Student: The target is a PIN domain-containing protein from the Terrabacteria group. Its site is a mostly helical surface where hydrophobic side chains lie among glutamates and glutamines.

Target sequence: MKILIDTNVVIDLISEREPFVEEAVRLFQKIEQGNLEGYIAATTITNIFYIIRKIEGRAVALEAIKQLLSGLRLCSVDRQTIETALSFDLIDFEDGIQLACATLSQLDGIVTRDREDFLNSPLPVYSPTELLNQLE

Starting binder: QKKRNKMDFENGFPGFIAKIFYRAIMRLLIRIFNSGGASEEDIERVFELKEEVKEIFEEIEELDEDEEDEYHELFDELFELFDELREIADRN

Folding the sequences together gives this model.
């Protein structure tokens, strides 16, 4: 099962945010086990870099990215990705890029805490809890 | 790396996830201790849980790279301990 992981779910993990950190850890354990193939958009990497750099500095941010990429797969963001994202007309353009990545890479869906950010998605949209329940 | 049979805790995905969860558990412990409202019984249980968590984490650090099933079993124990700590934190 190939799933795009919303930037906010990655942030829940790396920021250790209560009460979401446990479900994020469970989800990433399913990826580590090979029960789930986790994908992120290349733009998620830049978002993660700036968030961690602000809190913990550049060296920590770069190491976190390296660790994430050791277990996650990366969707490229090229011209076709951007043009596809524009066609979705989502309120948040970065969410449009994520949806375009998932669609163009023929993924099985997106995992996010905020389903409304992906209204009218052509792919299934799961909460972390819904996805974890399906993998059992 | 053939020289070491240990799981790549420093540079691998399993170690990355484990370190994140360890910090989350320790932050929860600190919250309970700083609350000032936990009963003596709850504080004693939290000390026991802290030692169990530390022992499990030490076991995870000693695993070989081909002991993935053991890693996941130990992590399942961590989730159970975390759930108990959350219950203690929530009832303060």
């Amino acid at each position: 099962m190939k799933i795009l992981i919303d930037t906010n779910v990655v942030i829940d993990l790396i920021s250790e945010r209560e009460p979401f950190v446990e479900e994020a850890v469970r989800l990433f354990q399913k990826i580590e086990q090979g029960n789930l193939e986790g994908y992120i958009a290349a733009t998620t990497i830049t978002n993660i870099f700036y968030i961690i750099r602000k809190i913990e500095g550049r060296a920590v941010a770069l190491e976190a990215i390296k660790q994430l990429l050791s277990g996650l797969r990366l969707c490229s963001v090229d011209r076709q990705t951007i043009e596809t994202a524009l066609s979705f007309d989502l309120i948040d353009f970065e969410d449009g890029i994520q949806l375009a990545c998932a669609t163009l890479s023929q993924l099985d869906g997106i995992v996010t805490r905020d389903r409304e950010d992906f209204l009218n998605s052509p792919l299934p949209v799961y909460s972390p809890t819904e996805l974890l329940n399906q993998l059992e | 790396q053939k020289k070491r049979n240990k799981m790549d805790f420093e540079n691998g995905f399993p170690g990355f996830i484990a370190k994140i969860f360890y910090r989350a558990i320790m932050r929860l412990l600190i919250r309970i201790f700083n609350s000032g409202g936990a009963s003596e019984e709850d504080i004693e249980r939290v000390f026991e849980l802290k030692e169990e968590v530390k022992e499990i984490f030490e076991e995870i650090e000693e695993l070989d790279e081909d002991e993935e099933d053991e890693y996941h079993e130990l992590f399942d124990e961590l989730f159970e301990l975390f759930d108990e700590l959350r219950e203690i934190a929530d009832r303060n």

How do they meet?

Tutor: Mainly through binder helices 2 and 4. All structures and binding effects here come from computation, not measurement.

Student: The first design has F16W and I30Q, both in helix 2. F16 rests on the target's A64, Q67 and L68, while I30 has no lasting contact. Beneficial, detrimental or neutral?

Tutor: Beneficial, by prediction. W16 keeps those partners and adds target L13 and I14, while Q30 stays unengaged. The larger ring probably fills a hydrophobic hollow better, though neither substitution is tested alone. This becomes the template, the best design so far and the base for further changes.

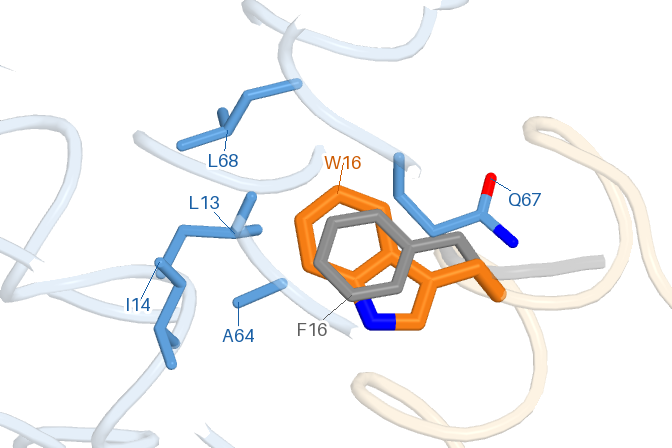
F16W beside target L13, I14, A64, Q67 and L68, with the old side chain gray, the new orange and target residues blue. The close-ups each come from a single predicted structure, whose polar contacts are dashed; the discussion ignores those that don't recur across predictions.

Student: In helix 4, F79 spans target E22, V25, R26 and Q29. Which way, if any, does F79L move binding?

Tutor: Downward, in the model. L79 reaches only R26, suggesting that leucine is too small to cover this surface.

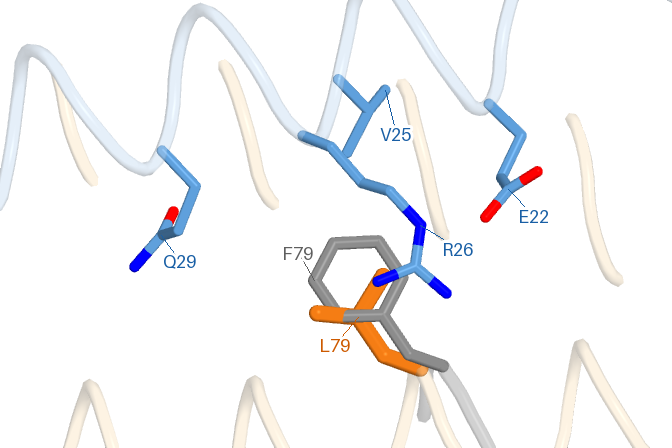
F79L beside target E22, V25, R26 and Q29.

Student: P14 in helix 2 touches target E32, and H72 in helix 4 hydrogen-bonds to E32 and Q33. Does P14E with H72F give better affinity than the template?

Tutor: No, poorer predicted affinity. E14 still touches E32, and F72 lies against Q29, E32 and Q33 without hydrogen bonds. Losing those bonds or bringing two acids together could be responsible.

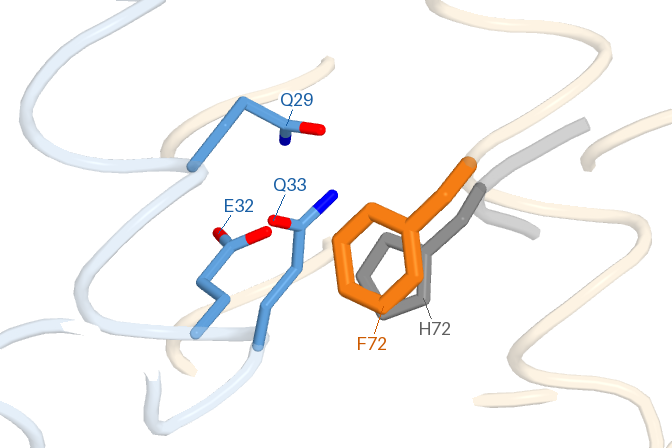
H72F beside target Q29, E32 and Q33.

Student: F13 in helix 2 sits among target F28, I31, E32, Q67 and G71. What's the verdict on F13W plus F79M, which replaces the ring over target V25?

Tutor: Unfavorable: much weaker computed binding. W13 adds target L72, but M79 loses E22 and V25. Tryptophan may crowd its site, or methionine may cover too little.

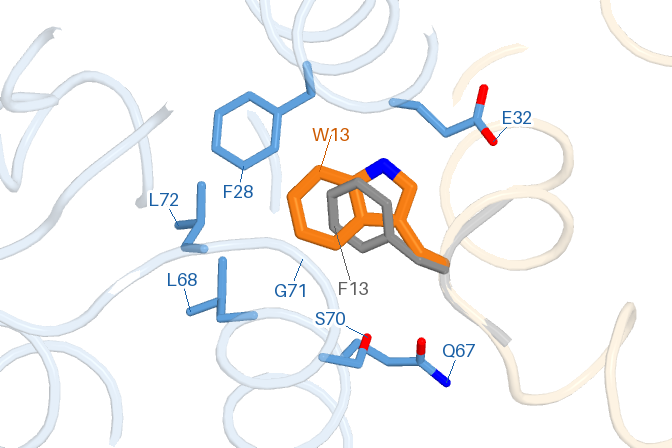
F13W among target F28, E32, Q67, G71 and L72.

Student: How does P14E alone, at the contact with target E32, change engagement?

Tutor: It is predicted to weaken it. E14 puts a negative charge beside E32, and binder F13 loses target I31. Repulsion is a likely cause, and proline's rigidity may also matter.

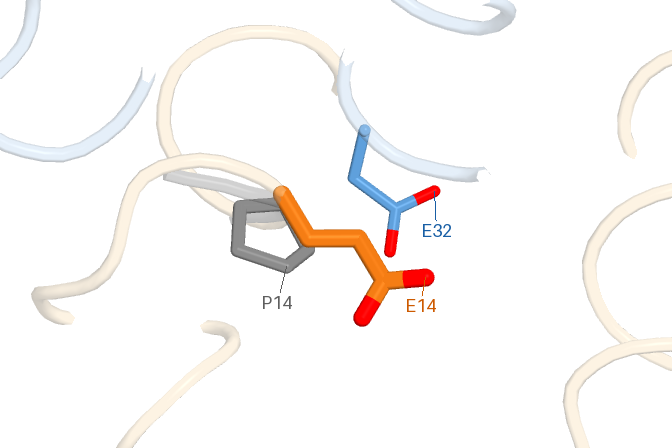
P14E beside target E32.

Student: The backbone of N11 in helix 1 hydrogen-bonds to target Q67, R23 in helix 2 forms a salt bridge with E16, and F79 covers the V25 patch. Your verdict on N11G, R23V and F79Y?

Tutor: Unfavorable; predicted binding drops sharply. The binder cannot be placed reliably, so its new contacts are unknown. A looser helix, a lost charge pair or an awkward hydroxyl are only possibilities.

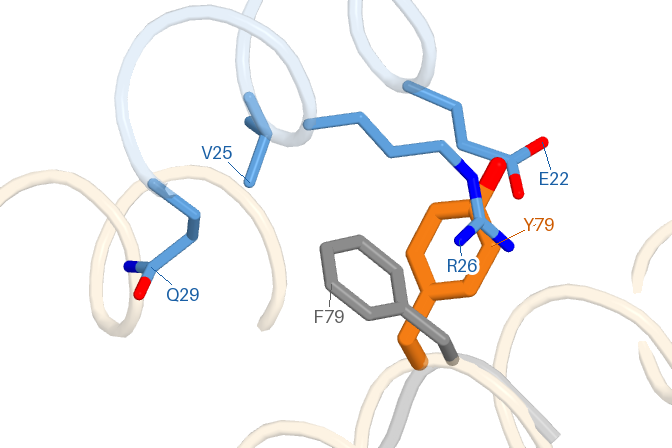
F79Y laid onto the template's pose, beside target E22, V25, R26 and Q29.

Student: In helix 2, F21 touches target V25 and R27 pairs with E16. How would you label F21A with R27I?

Tutor: Detrimental, as modelled. A21 only grazes V25, and I27 hardly reaches E16 or E18. Hydrophobic cover and a salt bridge vanish together, and either loss could matter.

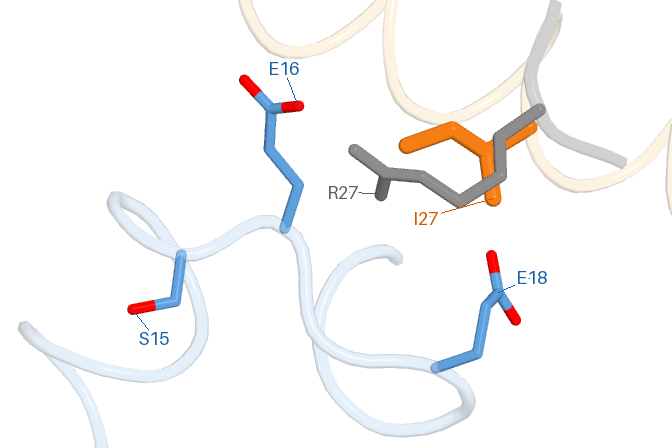
R27I near target S15, E16 and E18.

Student: In helix 4, E68 lies near target E32, F75 touches V25 and Q29, and F82 touches E22. Where do E68I, F75V and F82Y move binding?

Tutor: Downward, by prediction. Y82 gains a hydrogen bond to target E18, but I68 has no stable partner and V75 merely brushes Q29. Backbone bonds from binder N11 and F13 to target Q67 also disappear. The losses seem to outweigh the gain.

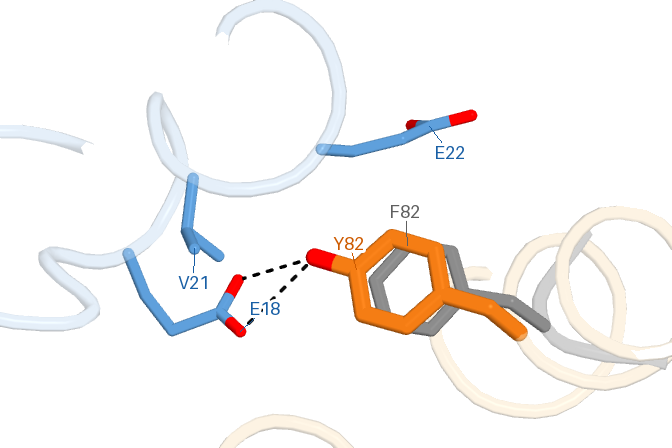
F82Y beside target E18, V21 and E22.

Student: K3 sits in a loop with no regular target contact. Does K3F improve affinity?

Tutor: No, expected affinity is about equal. F3 finds no partner either, which probably explains the indifference. The template keeps K3.

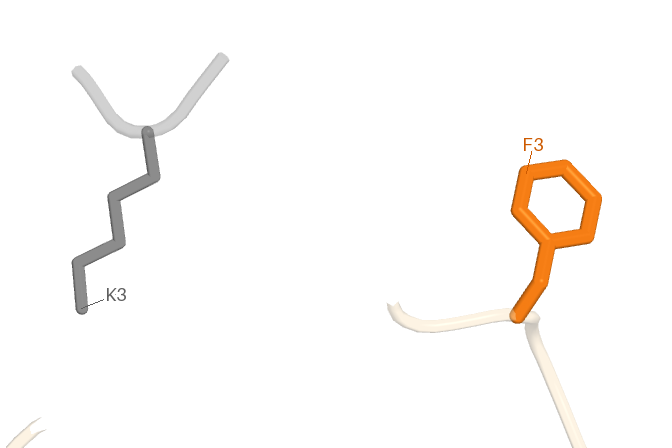
K3F with the old binder laid onto the new pose and no target residue close enough to draw.

Student: R31 in helix 2 pairs with target E18, E68 is near E32, and F82 leans on E22. What's the verdict on R31Y, E68S and F82R?

Tutor: Unfavorable: far weaker predicted binding. R82 forms a salt bridge with E22, but Y31 disengages, S68 scarcely meets E32, and binder F13, I17 and A24 lose some packing. The new charge pair apparently cannot compensate.

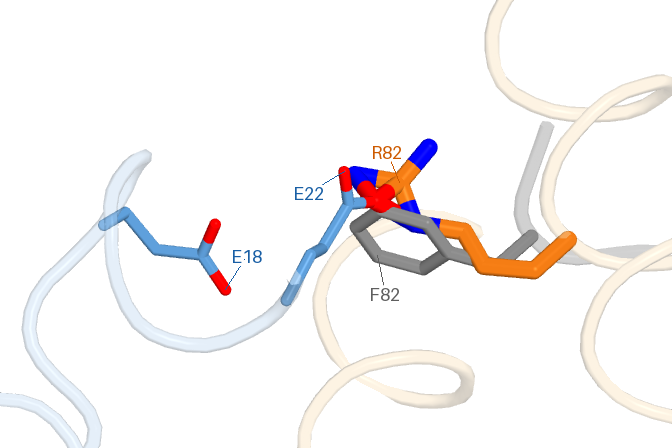
F82R beside target E18 and E22.

Student: P14 touches target E32, I20 in helix 2 touches L13, and F82 touches E22. How do P14E, I20K and F82Y change engagement?

Tutor: They strengthen it in the model, and all three enter the template. K20 lies along target L13, I14 and E16, hydrogen-bonds to the I14 backbone and forms a salt bridge with E16. Y82 hydrogen-bonds to target E18, and binder R23 gains a bridge to E56.

Lysine seems suited to this boundary, with carbons for the hydrophobic side and a charged tip for the acid. E14 still faces E32 and is unfavorable alone, so the gain probably comes from K20, Y82 or both.

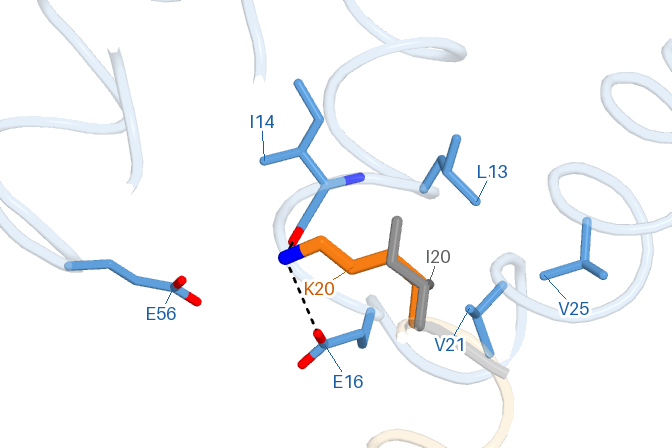
I20K among target L13, I14, E16 and E56.

Student: Loop residue G12 grazes target Q67, H72 hydrogen-bonds to Q33, and F79 still spans E22, V25, R26 and Q29. Your verdict on G12T, H72F and F79L?

Tutor: Unfavorable; computed binding goes down. T12 remains marginal, F72 trades the hydrogen bond for wider packing, and L79 holds only R26. F79L is the natural suspect, given its result alone.

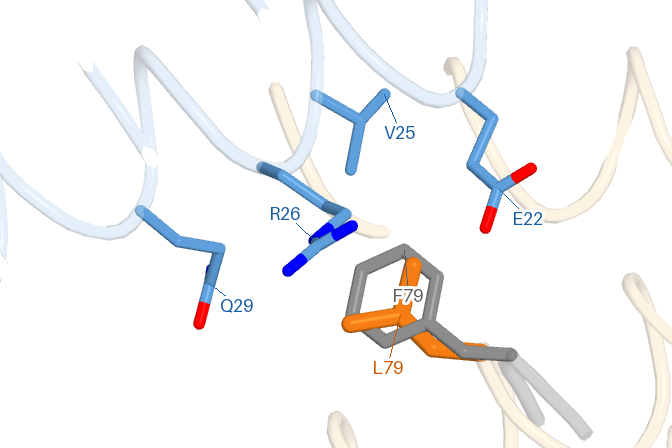
F79L beside target E22, V25, R26 and Q29.

Student: In helix 2, I17 nestles against target V25 and F28, and L28 skims E18. F75 touches target Q29. Which label fits I17T, L28M and F75Y?

Tutor: Strongly detrimental, by prediction, with no trustworthy pose from which to read contacts. Polar threonine may suit the hydrophobic patch poorly, but its effect is not isolated.

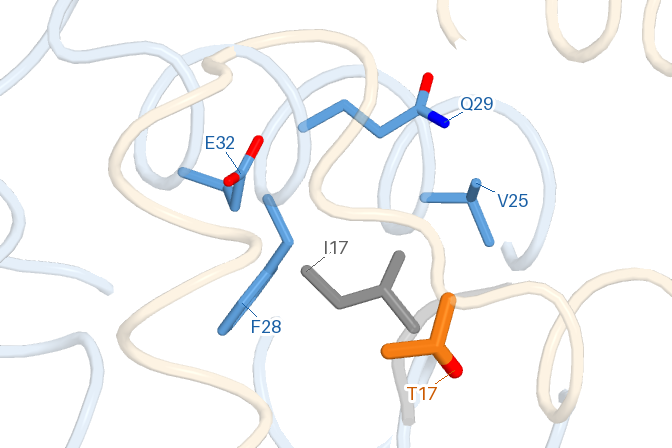
I17T laid onto the template's pose, near target V25, F28, Q29 and E32.

Student: Along helix 4, Y71 brushes target Q29, F75 rests on it, and F79 stretches from there to E22. Which way do Y71F, F75L and F79L move binding?

Tutor: Downward, as computed. F71 has no lasting contact, L75 touches V25 and Q29, and L79 keeps V25 and R26 but loses E22 and Q29. Reduced cover at position 79 again fits the result.

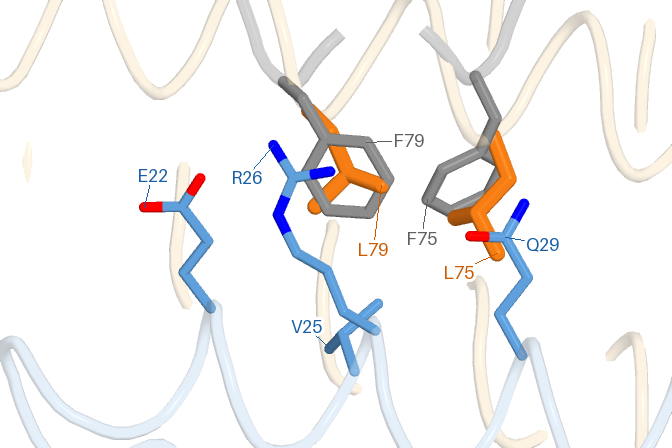
F79L and F75L beside target E22, V25, R26 and Q29.

Student: L28 only skims target E18. Does L28V give better affinity than the template?

Tutor: Yes, better predicted affinity, so V28 joins the template. It too hardly touches E18, and its own contacts don't explain the gain. Binder F21 adds target E22 and R27 bridges to E56, while other contacts go, including Y82's hydrogen bond. The helix may settle differently.

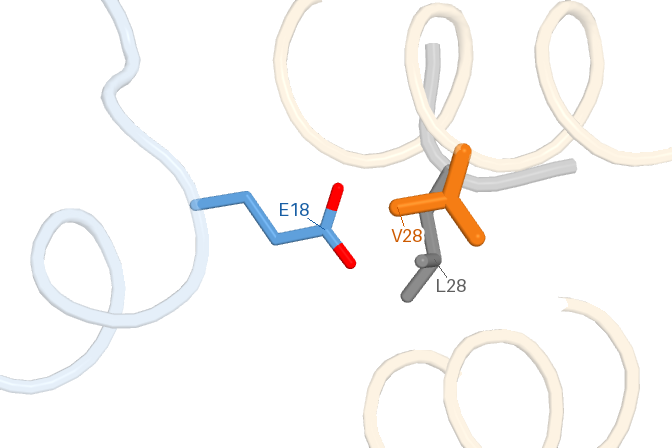
L28V near target E18.

Student: I17 sits on target V25 and F28, while E61 in helix 3 has no steady partner. What's the verdict on I17V with E61L?

Tutor: Unfavorable: much weaker modelled binding. V17 touches F28 and E32 but loses V25. Isoleucine's extra carbon may be needed there, though E61L could also disturb the binder itself.

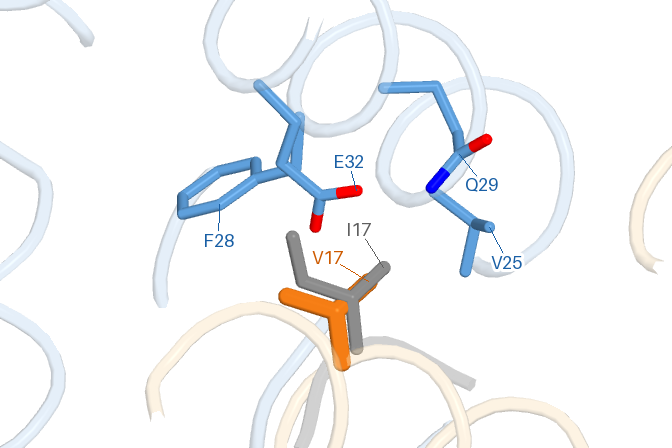
I17V beside target V25, F28, Q29 and E32.

Student: R23 forms salt bridges with target E16 and E56, and Y82 rests on E22. How do R23N and Y82E change engagement?

Tutor: They are predicted to weaken it greatly, and the pose shifts. N23 hydrogen-bonds to E16 but has no charge to pair, E82 confronts the acidic E22, and binder R27 loses E56. Both substitutions probably worsen the charge match.

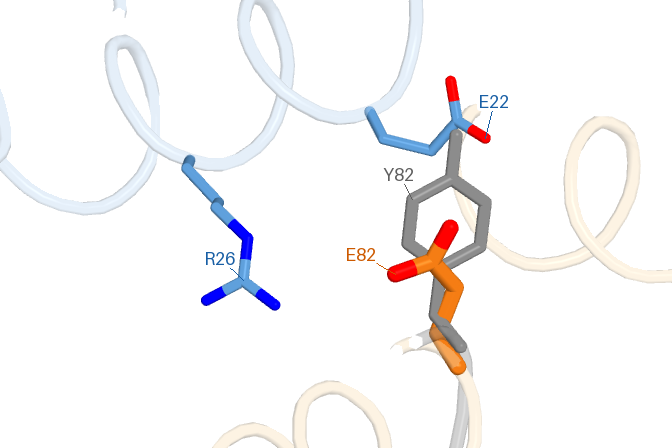
Y82E near target E22 and R26, with the old binder laid onto the new pose.

Student: Which design is best overall?

Tutor: The one carrying P14E, F16W, I20K, L28V, I30Q and F82Y. It is predicted to bind far better than the start, with a confidently modelled interface.

Its sequence: QKKRNKMDFENGFEGWIAKKFYRAIMRVLQRIFNSGGASEEDIERVFELKEEVKEIFEEIEELDEDEEDEYHELFDELFELYDELREIADRN

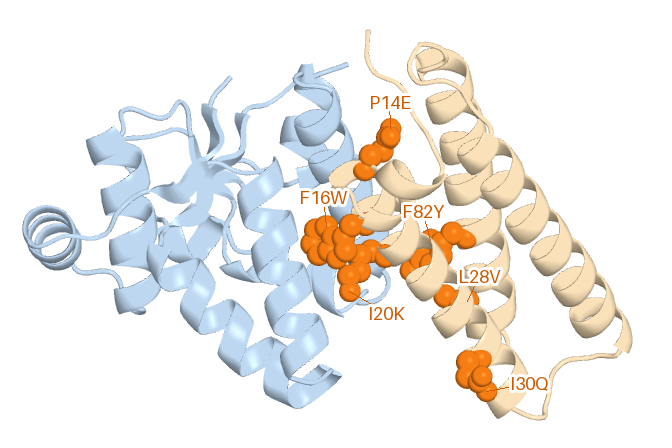
The final complex, with the target pale blue, the binder pale orange and side chains that differ from the start as orange spheres.

Student: So what does this target want from a binder?

Tutor: The predictions favor a closely fitted hydrophobic center. On helix 2, that means F13 against target F28 and G71, a large ring at 16 reaching L13 and I14, and isoleucine at 17 across V25 and F28. On helix 4, phenylalanine at 79 covers target E22, V25 and R26. The rings of binder F21, F75 and Y82, and H72's hydrogen bond, also appear worth keeping.

Around that center, they favor positive side chains: binder K20, R23 and R27 facing the target's E16 and E56 region, and R31 and R86 facing its E18. Valine is preferred to leucine at binder position 28, for unclear reasons.

They disfavor shrinking the central side chains, removing the arginines, or adding acids beside target glutamates, even though the best design carries E14. Only F79L and P14E are shown to be unfavorable alone, so the other warnings are inferences from combined substitutions.